# Substitutions in a minibinder against the Holliday junction resolvase RusA

The binder covered a largely helical surface of RusA, a prophage-encoded Holliday junction resolvase from Betaproteobacteria. This surface ran from tyrosines and lysines, past small polar side chains, to a hydrophobic patch and a loop. The 75-residue minibinder lay against it with two helices.

Target sequence: MTEIAFTIPGTPIAKGRPRFARRGNYVTAYTPKKTANYESLVRIYASQAMQGVSVIDGAVSVSICLYVAPPASWPKKKRLSALNGEIYPTSRPDAENIAKAINDACNALVWADDSQIVDQFVSKRYSESARAVVQVRAL

Starting binder: HLSPIQRRQIRELIGMIEDFMKRVAGQMAETKAEIAAAKKSETKKRADLKQYLAELQALYQWLLDFKNEQVAKLQ

Predicted structure:
């Protein structure tokens, strides 16, 4: 039974789309670049995890645990509550869109096609160490 | 003692890192040009671009260090 796991360090980045409300300001120009760079980073860590492992050709179960840092502007008590799991990260980016970026990066590297994903678990929590923890298990 | 499959996968990983470094280098060059083209009065825009450039430079250095780690495995 094939099982791999890897952790992508840094703040998870969702699939984004250009915003033209600011008439092409630099913010819009950077959103596609940050997404592309994040996906390349995911591929790097996934490739490392696949060392000695063949691309999975059957059904897979994918679990993604997303960790985001509490806003630095929050009072210390509120930050501690977030880190203790008493406050959940309910703001953007959406967990689903981050998972899509990670799944897209894994195509043709971990599995042939994302249609092979028959189980998908995604969670988002506060942590001091922003990261995405990915587990893939062949069924 | 790496298997032939593991050595091939490490070489493929090195290639992926090199391709990523090339893209980041292009992004750094583009960002430097945007900083040079921005008006001095556009203080926030210039500061944001300089911060982004610093992030790209750190990513490039990390990729280079990571590449060297992979190359060392083939020695």
């Amino acid at each position: 039974m094939t099982e791999i796991a890897f952790t992508i360090p840094g703040t998870p980045i969702a699939k984004g789309r250009p915003r033209f409300a600011r008439r092409g300001n630099y913010v819009t120009a950077y959103t596609p670049k940050k997404t592309a760079n994040y996906e390349s980073l995911v591929r790097i860590y996934a490739s490392q995890a696949m060392q000695g492992v063949s691309v999975i050709d059957g059904a897979v179960s994918v679990s993604i645990c997303l960790y985001v840092a509490p806003p630095a502007s929050w009072p210390k008590k509120k930050r501690l509550s977030a880190l203790n799991g008493e406050i959940y990260p309910t703001s953007r980016p959406d967990a689903e869109n981050i998972a899509k970026a990670i799944n897209d990066a894994c195509n043709a590297l971990v599995w042939a096609d994302d249609s092979q994903i028959v189980d998908q678990f995604v969670s988002k929590r506060y942590s001091e160490s922003a990261r995405a923890v990915v587990q893939v298990r062949a069924l | 003692h790496l298997s032939p499959i593991q050595r091939r996968q490490i070489r493929e990983l090195i290639g992926m890192i090199e391709d990523f470094m090339k893209r980041v280098a292009g992004q750094m060059a583009e960002t430097k040009a945007e900083i040079a083209a921005a008006k001095k009065s556009e203080t926030k825009k210039r500061a944001d671009l300089k911060q982004y450039l610093a992030e790209l430079q750190a990513l490039y250095q990390w990729l280079l260090d990571f590449k060297n780690e992979q190359v060392a495995k083939l020695q």

All structures and changes in binding described here came from computation, not measurement. Each variant was made from, and compared with, the reference: the best design so far, initially the starting binder.

1. F20A with Q27R was predicted to be severely damaging. On the first helix, binder F20 had packed against target N37, S40, L41 and I44, whereas alanine only grazed I44. Binder Q27 had hydrogen-bonded to target N37, while arginine brought positive charge near target K34. The binder shifted, plausibly through both lost packing and repulsion.

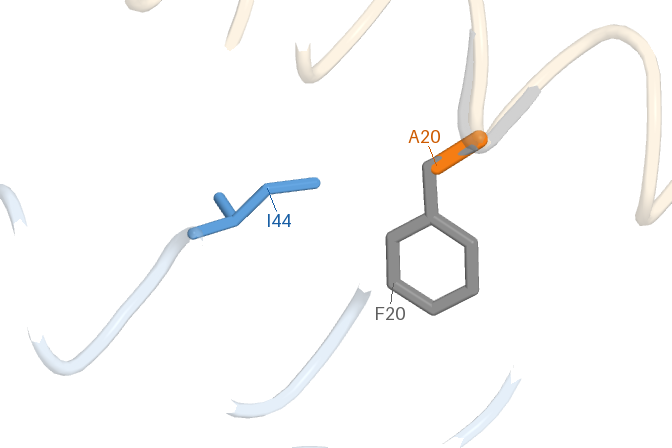
F20A beside target I44, with the old binder laid onto the new pose, the old side chain gray, the new one orange and the target residue blue. Each close-up shows one of several predicted models, with close polar atoms joined by dashes; the text counts only contacts that most of the models share.

2. L13I with L59P was predicted to be tolerated, with no clear gain, and was not kept. Binder residue 13 moved from target I44 to S47, Q48 and Q51. On the second helix, binder L59 had only brushed target N37, so proline had little contact to lose, although it generally strains helices.

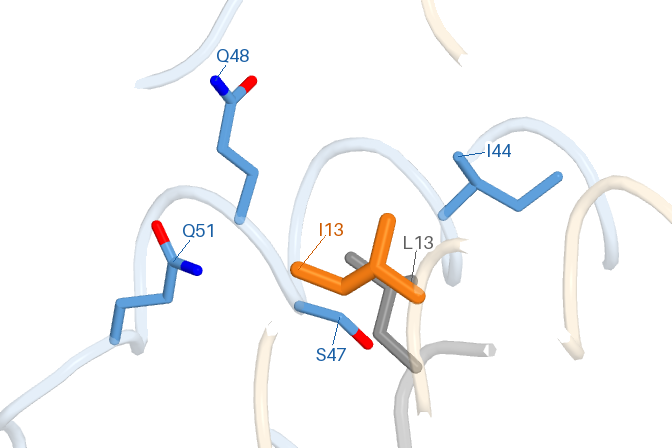
L13I with target I44, S47, Q48 and Q51.

3. Combining Q27K and K45E was predicted to be highly damaging. Binder Q27 had contacted target K33 and N37, and binder K45 had rested against target Y26. A lysine near target K33 might be repelled, but the variant could not be placed reliably enough to tell.

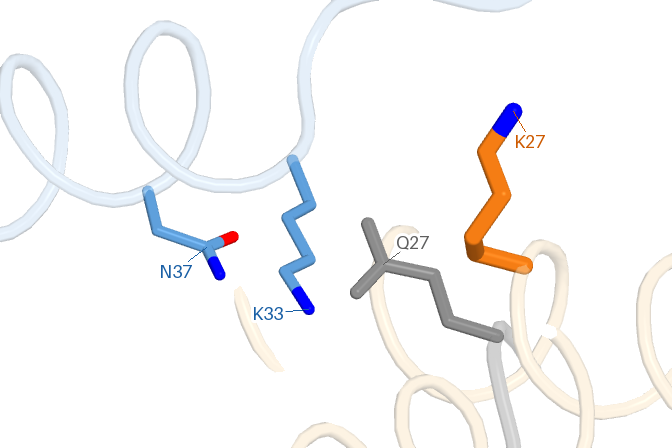
Q27K with target K33 and N37.

4. L13F and L59V were predicted to be tolerated, leaving the reference unchanged. Phenylalanine kept the contact with target I44 and also reached S47 and Q48, while valine made no lasting contact. Binder position 13 apparently had room for a larger hydrophobic group, without evident benefit.

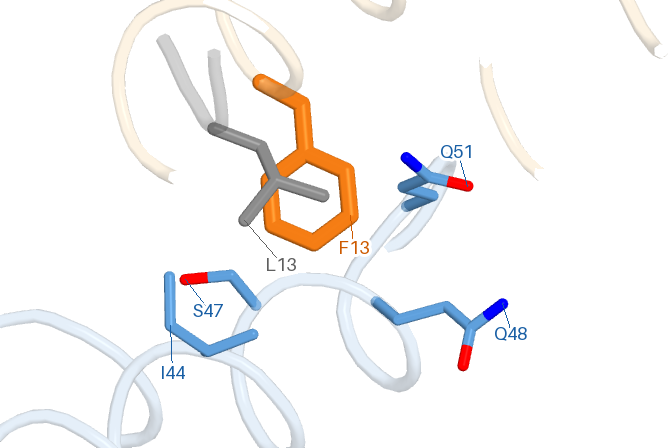
L13F with target I44, S47, Q48 and Q51.

5. For F20Y with E30L, the predicted effect was severely damaging. Leucine could not preserve the salt bridge from binder E30 to target K33, and tyrosine added a hydroxyl to a ring that had packed against target L41 and I44. Without a dependable pose, neither explanation could be confirmed.

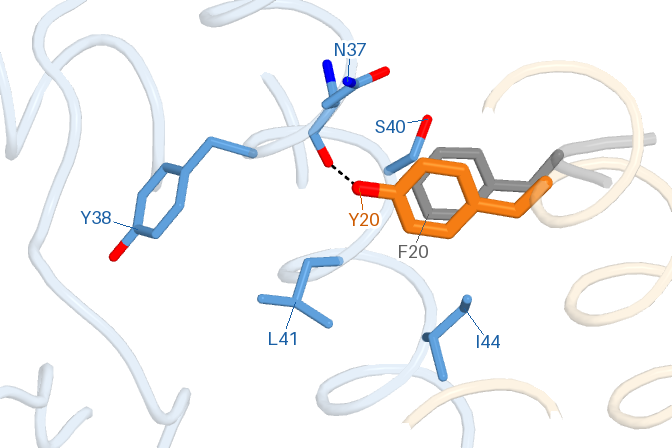
F20Y with target N37, Y38, S40, L41 and I44.

6. F20M with Q27S was predicted to be strongly damaging. Methionine touched the same target residues as phenylalanine, but the short serine scarcely reached target K33 and N37. Binder R23 also lost its hydrogen bonds to target A36 and N37, suggesting that retained packing could not compensate for a disrupted polar network.

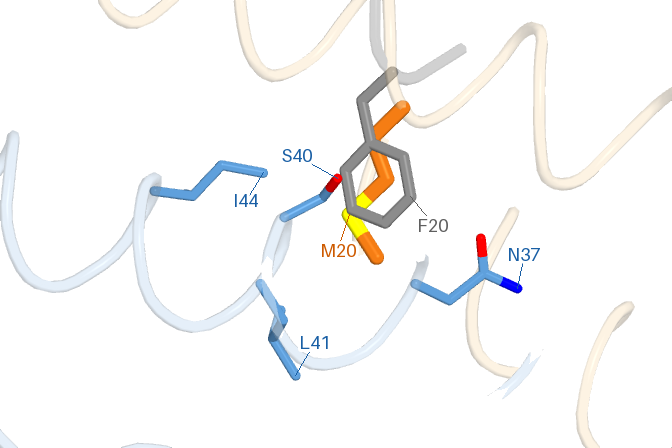
F20M with target N37, S40, L41 and I44.

7. The pair T31W and L59S was predicted to be tolerated but about neutral, and was not retained. Tryptophan reached target Y30 from a position with no stable contact before, while serine gave up a marginal contact with target N37. The added aromatic packing brought no net gain in this pairing.

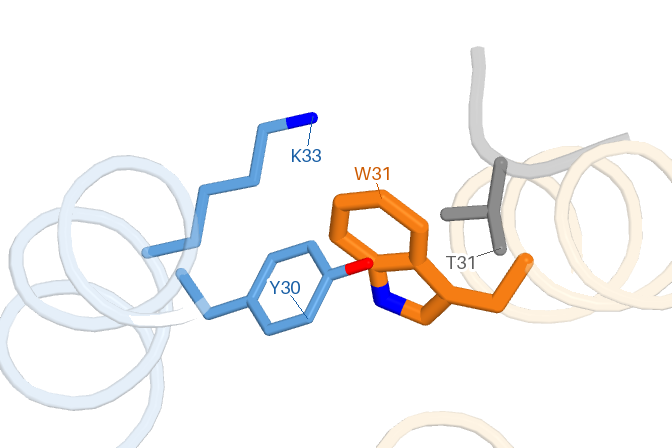
T31W with target Y30 and K33.

8. T43K with K67Y was predicted to be advantageous, and this variant became the reference. Both positions lay on the binder's second helix, and neither consistently touched the target before or after. Binder M16 lost its packing against target S47, so the contacts did not explain the improvement.

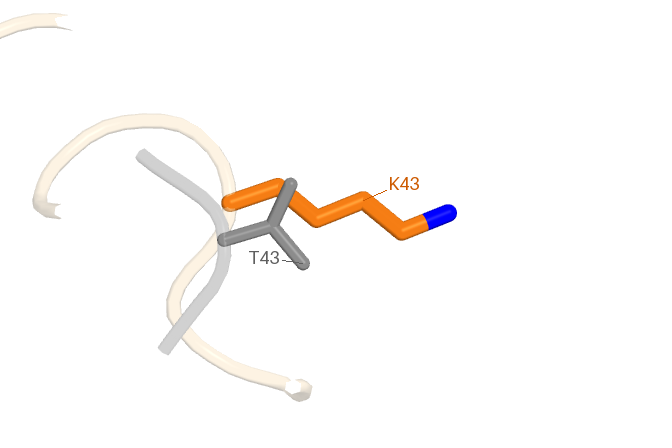
T43K, with no target residue close enough to be drawn.

9. Together, F20Y and E34W were predicted to be severely damaging. Tyrosine hydrogen-bonded to the backbone of target N37 but lost contact with L41. Binder E34 had hydrogen-bonded to target Y30, whereas tryptophan packed against A29 and Y30. Either exchange between polar and nonpolar contacts could have been costly.

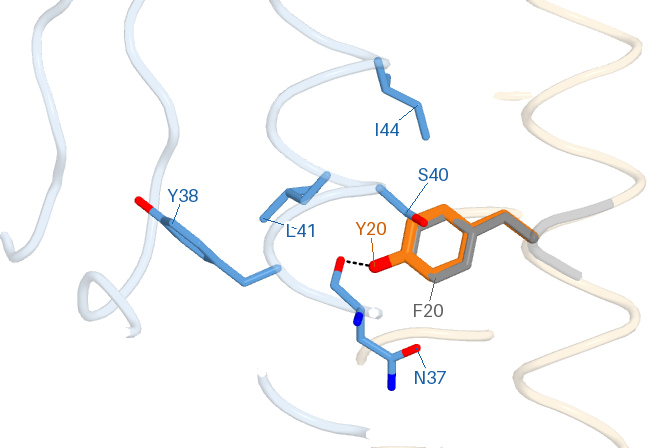
F20Y with target N37, Y38, S40, L41 and I44.

10. Q9I with Q70H was predicted to be highly damaging. Binder Q9 had hydrogen-bonded to the target backbone at M50, G52 and V53. Isoleucine, lacking a polar side chain, kept only the packing against target Q51. Histidine gained a hydrogen bond to target Q48, which apparently did not make up for the losses.

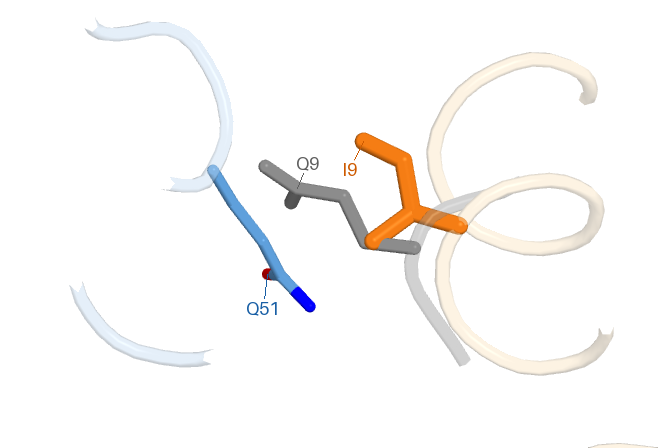
Q9I with target Q51, the old binder laid onto the new pose.

11. F20N and E34L made a variant predicted to be strongly damaging. Asparagine hydrogen-bonded to target S40 and still touched I44, but no longer packed against N37 or L41. Leucine lost the hydrogen bond to target Y30. A small amide was probably poor cover for the hydrophobic patch.

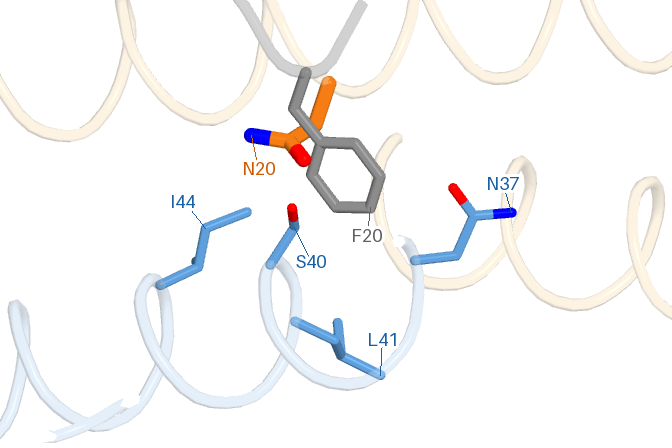
F20N with target N37, S40, L41 and I44.

12. L13E with E34D was predicted to be damaging. Glutamate traded packing against target I44 for hydrogen bonds to S47 and Q48, while aspartate preserved the bond to target Y30. Since isoleucine at binder position 13 had also left I44 and been tolerated, a charge beside the hydrophobic patch seemed a likelier cost.

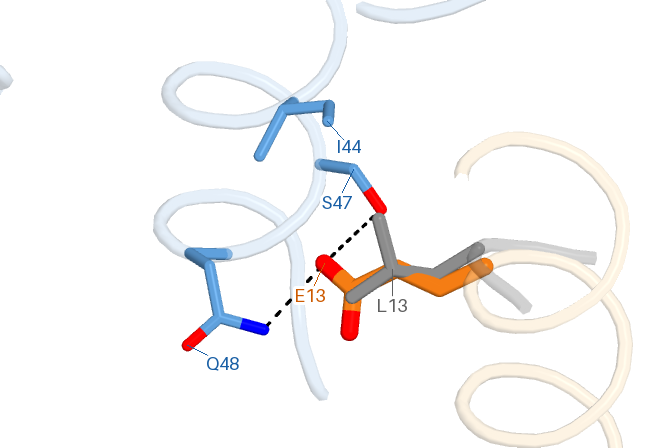
L13E with target I44, S47 and Q48.

13. Pairing F20Y with D48E was predicted to be severely damaging. Tyrosine again bonded to the backbone of target N37 and lost L41. Binder E48 still packed against target Y26, though their hydrogen bond now involved backbone. Similar outcomes with different partners pointed toward the tyrosine, although it was never tested alone.

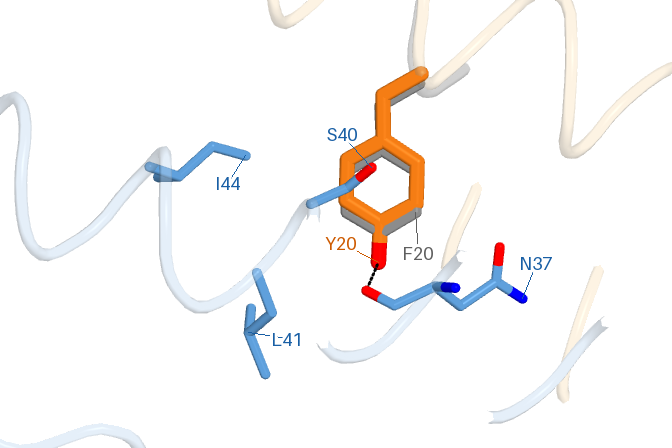
F20Y with target N37, S40, L41 and I44.

14. The predicted effect of R23I with D48E was damaging. Binder R23 had hydrogen-bonded to target N37, S40 and the backbone of A36, while the shorter, nonpolar isoleucine held no contact. Binder E48 only skimmed target N25, Y26 and V27, so both helices lost polar attachments.

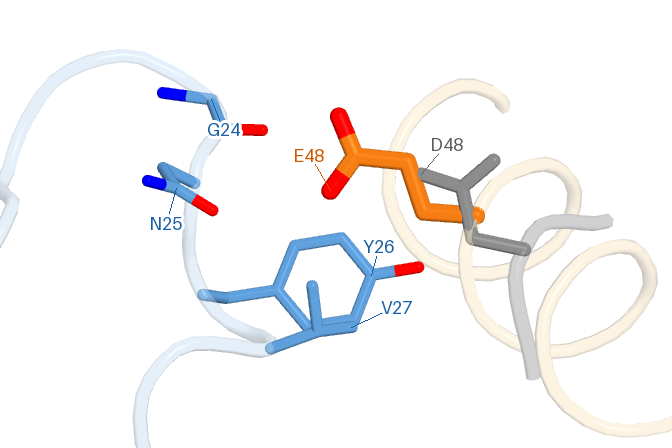
D48E with target G24, N25, Y26 and V27.

15. F20N with Q27D was predicted to be highly damaging. Asparagine packed against only target S40 and I44. Aspartate kept the hydrogen bond to target N37 but lost the packing against K33. The binder shifted, as might be expected when smaller side chains leave a helix less well seated.

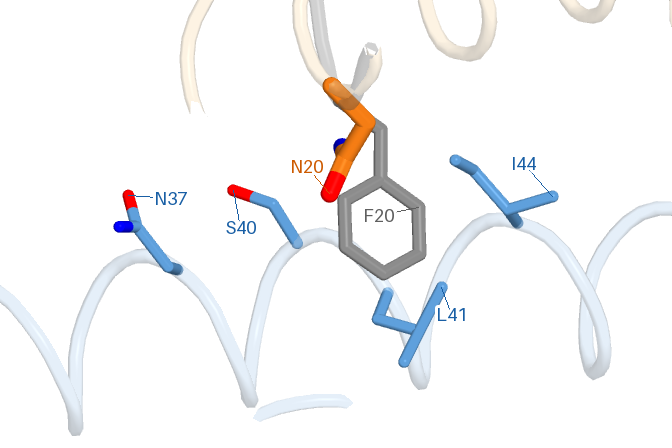
F20N with target N37, S40, L41 and I44, the old binder laid onto the new pose.

16. V24F and K45V were predicted to be severely damaging. Phenylalanine packed against target N37, which binder V24 had hardly reached, and binder V45 still touched target Y26. Binder R23 lost its bond to target A36, and binder D48 its packing against target Y26. Crowding by the ring or valine's weak helix preference may have contributed, but the contacts hardly explained so large an effect.

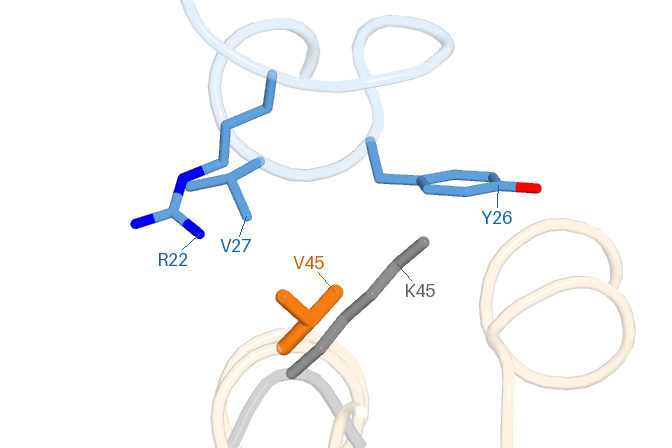
K45V with target R22, Y26 and V27.

17. F20L with W62I was predicted to be advantageous, and both were kept. Leucine retained packing against target S40, L41 and I44, while binder residue 62 moved from target L41 and Y45 to P9. Binder L59 now packed against target N37 and L41, and binder M16 against I44. The smaller hydrophobic side chains may have let their neighbours settle closer, but neither substitution could be credited alone.

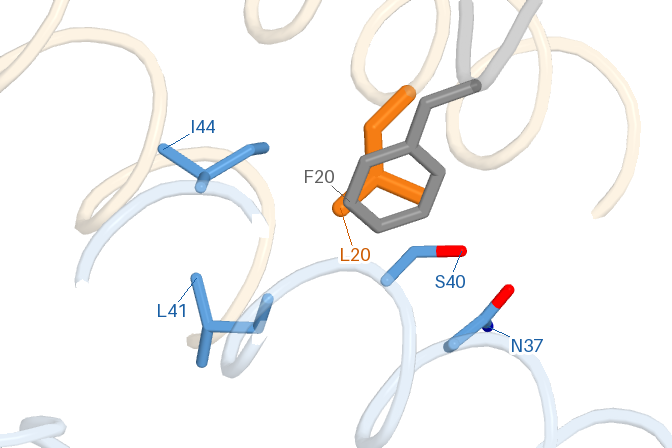
F20L with target N37, S40, L41 and I44.

Variant 17 was the best design overall. It carried F20L, T43K, W62I and K67Y, which together were predicted to be highly advantageous relative to the start.

Final binder: HLSPIQRRQIRELIGMIEDLMKRVAGQMAETKAEIAAAKKSEKKKRADLKQYLAELQALYQILLDFYNEQVAKLQ

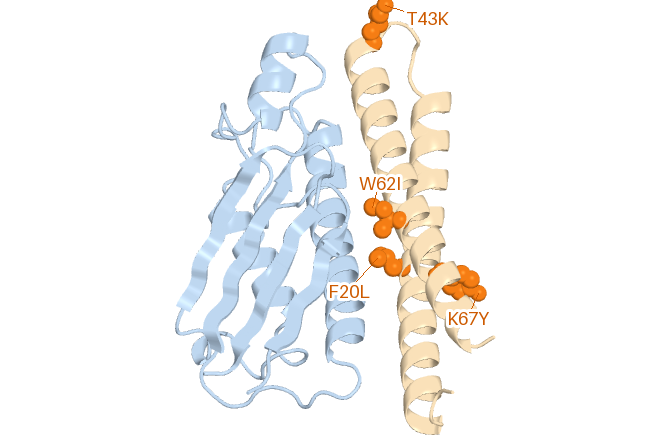
The final complex, with the target pale blue, the binder pale orange and the side chains of F20L, T43K, W62I and K67Y as orange spheres.

The predictions favored hydrophobic cover over target L41 and I44, supplied by binder L13, M16, I17, L20, L59 and F66, with binder I62 against target P9. Binder position 20 did best as leucine, paired with I62, and phenylalanine also served. Variants with alanine, asparagine, tyrosine or even methionine there fared much worse, always alongside a second substitution. Binder position 13 accepted other hydrophobic residues, and position 59 was permissive before it joined the packing. Binder K43 and K67's replacement, tyrosine, helped as a pair for no visible reason.

Around this core, the predictions favored long polar side chains: binder R23 and Q27 bonding to target N37, binder E30 and E55 pairing with target K33 and K34, and binder Q9 beside target Q51. Binder K45 and Y52 covered target Y26 and Y30, respectively. Every variant that altered binder Q9, R23, Q27, E30, E34 or K45 did worse, though none isolated the cause. The likeliest things to avoid were polar groups at binder position 20, charge at 13, bulk at 24 and positive charge at 27, facing the target's lysines.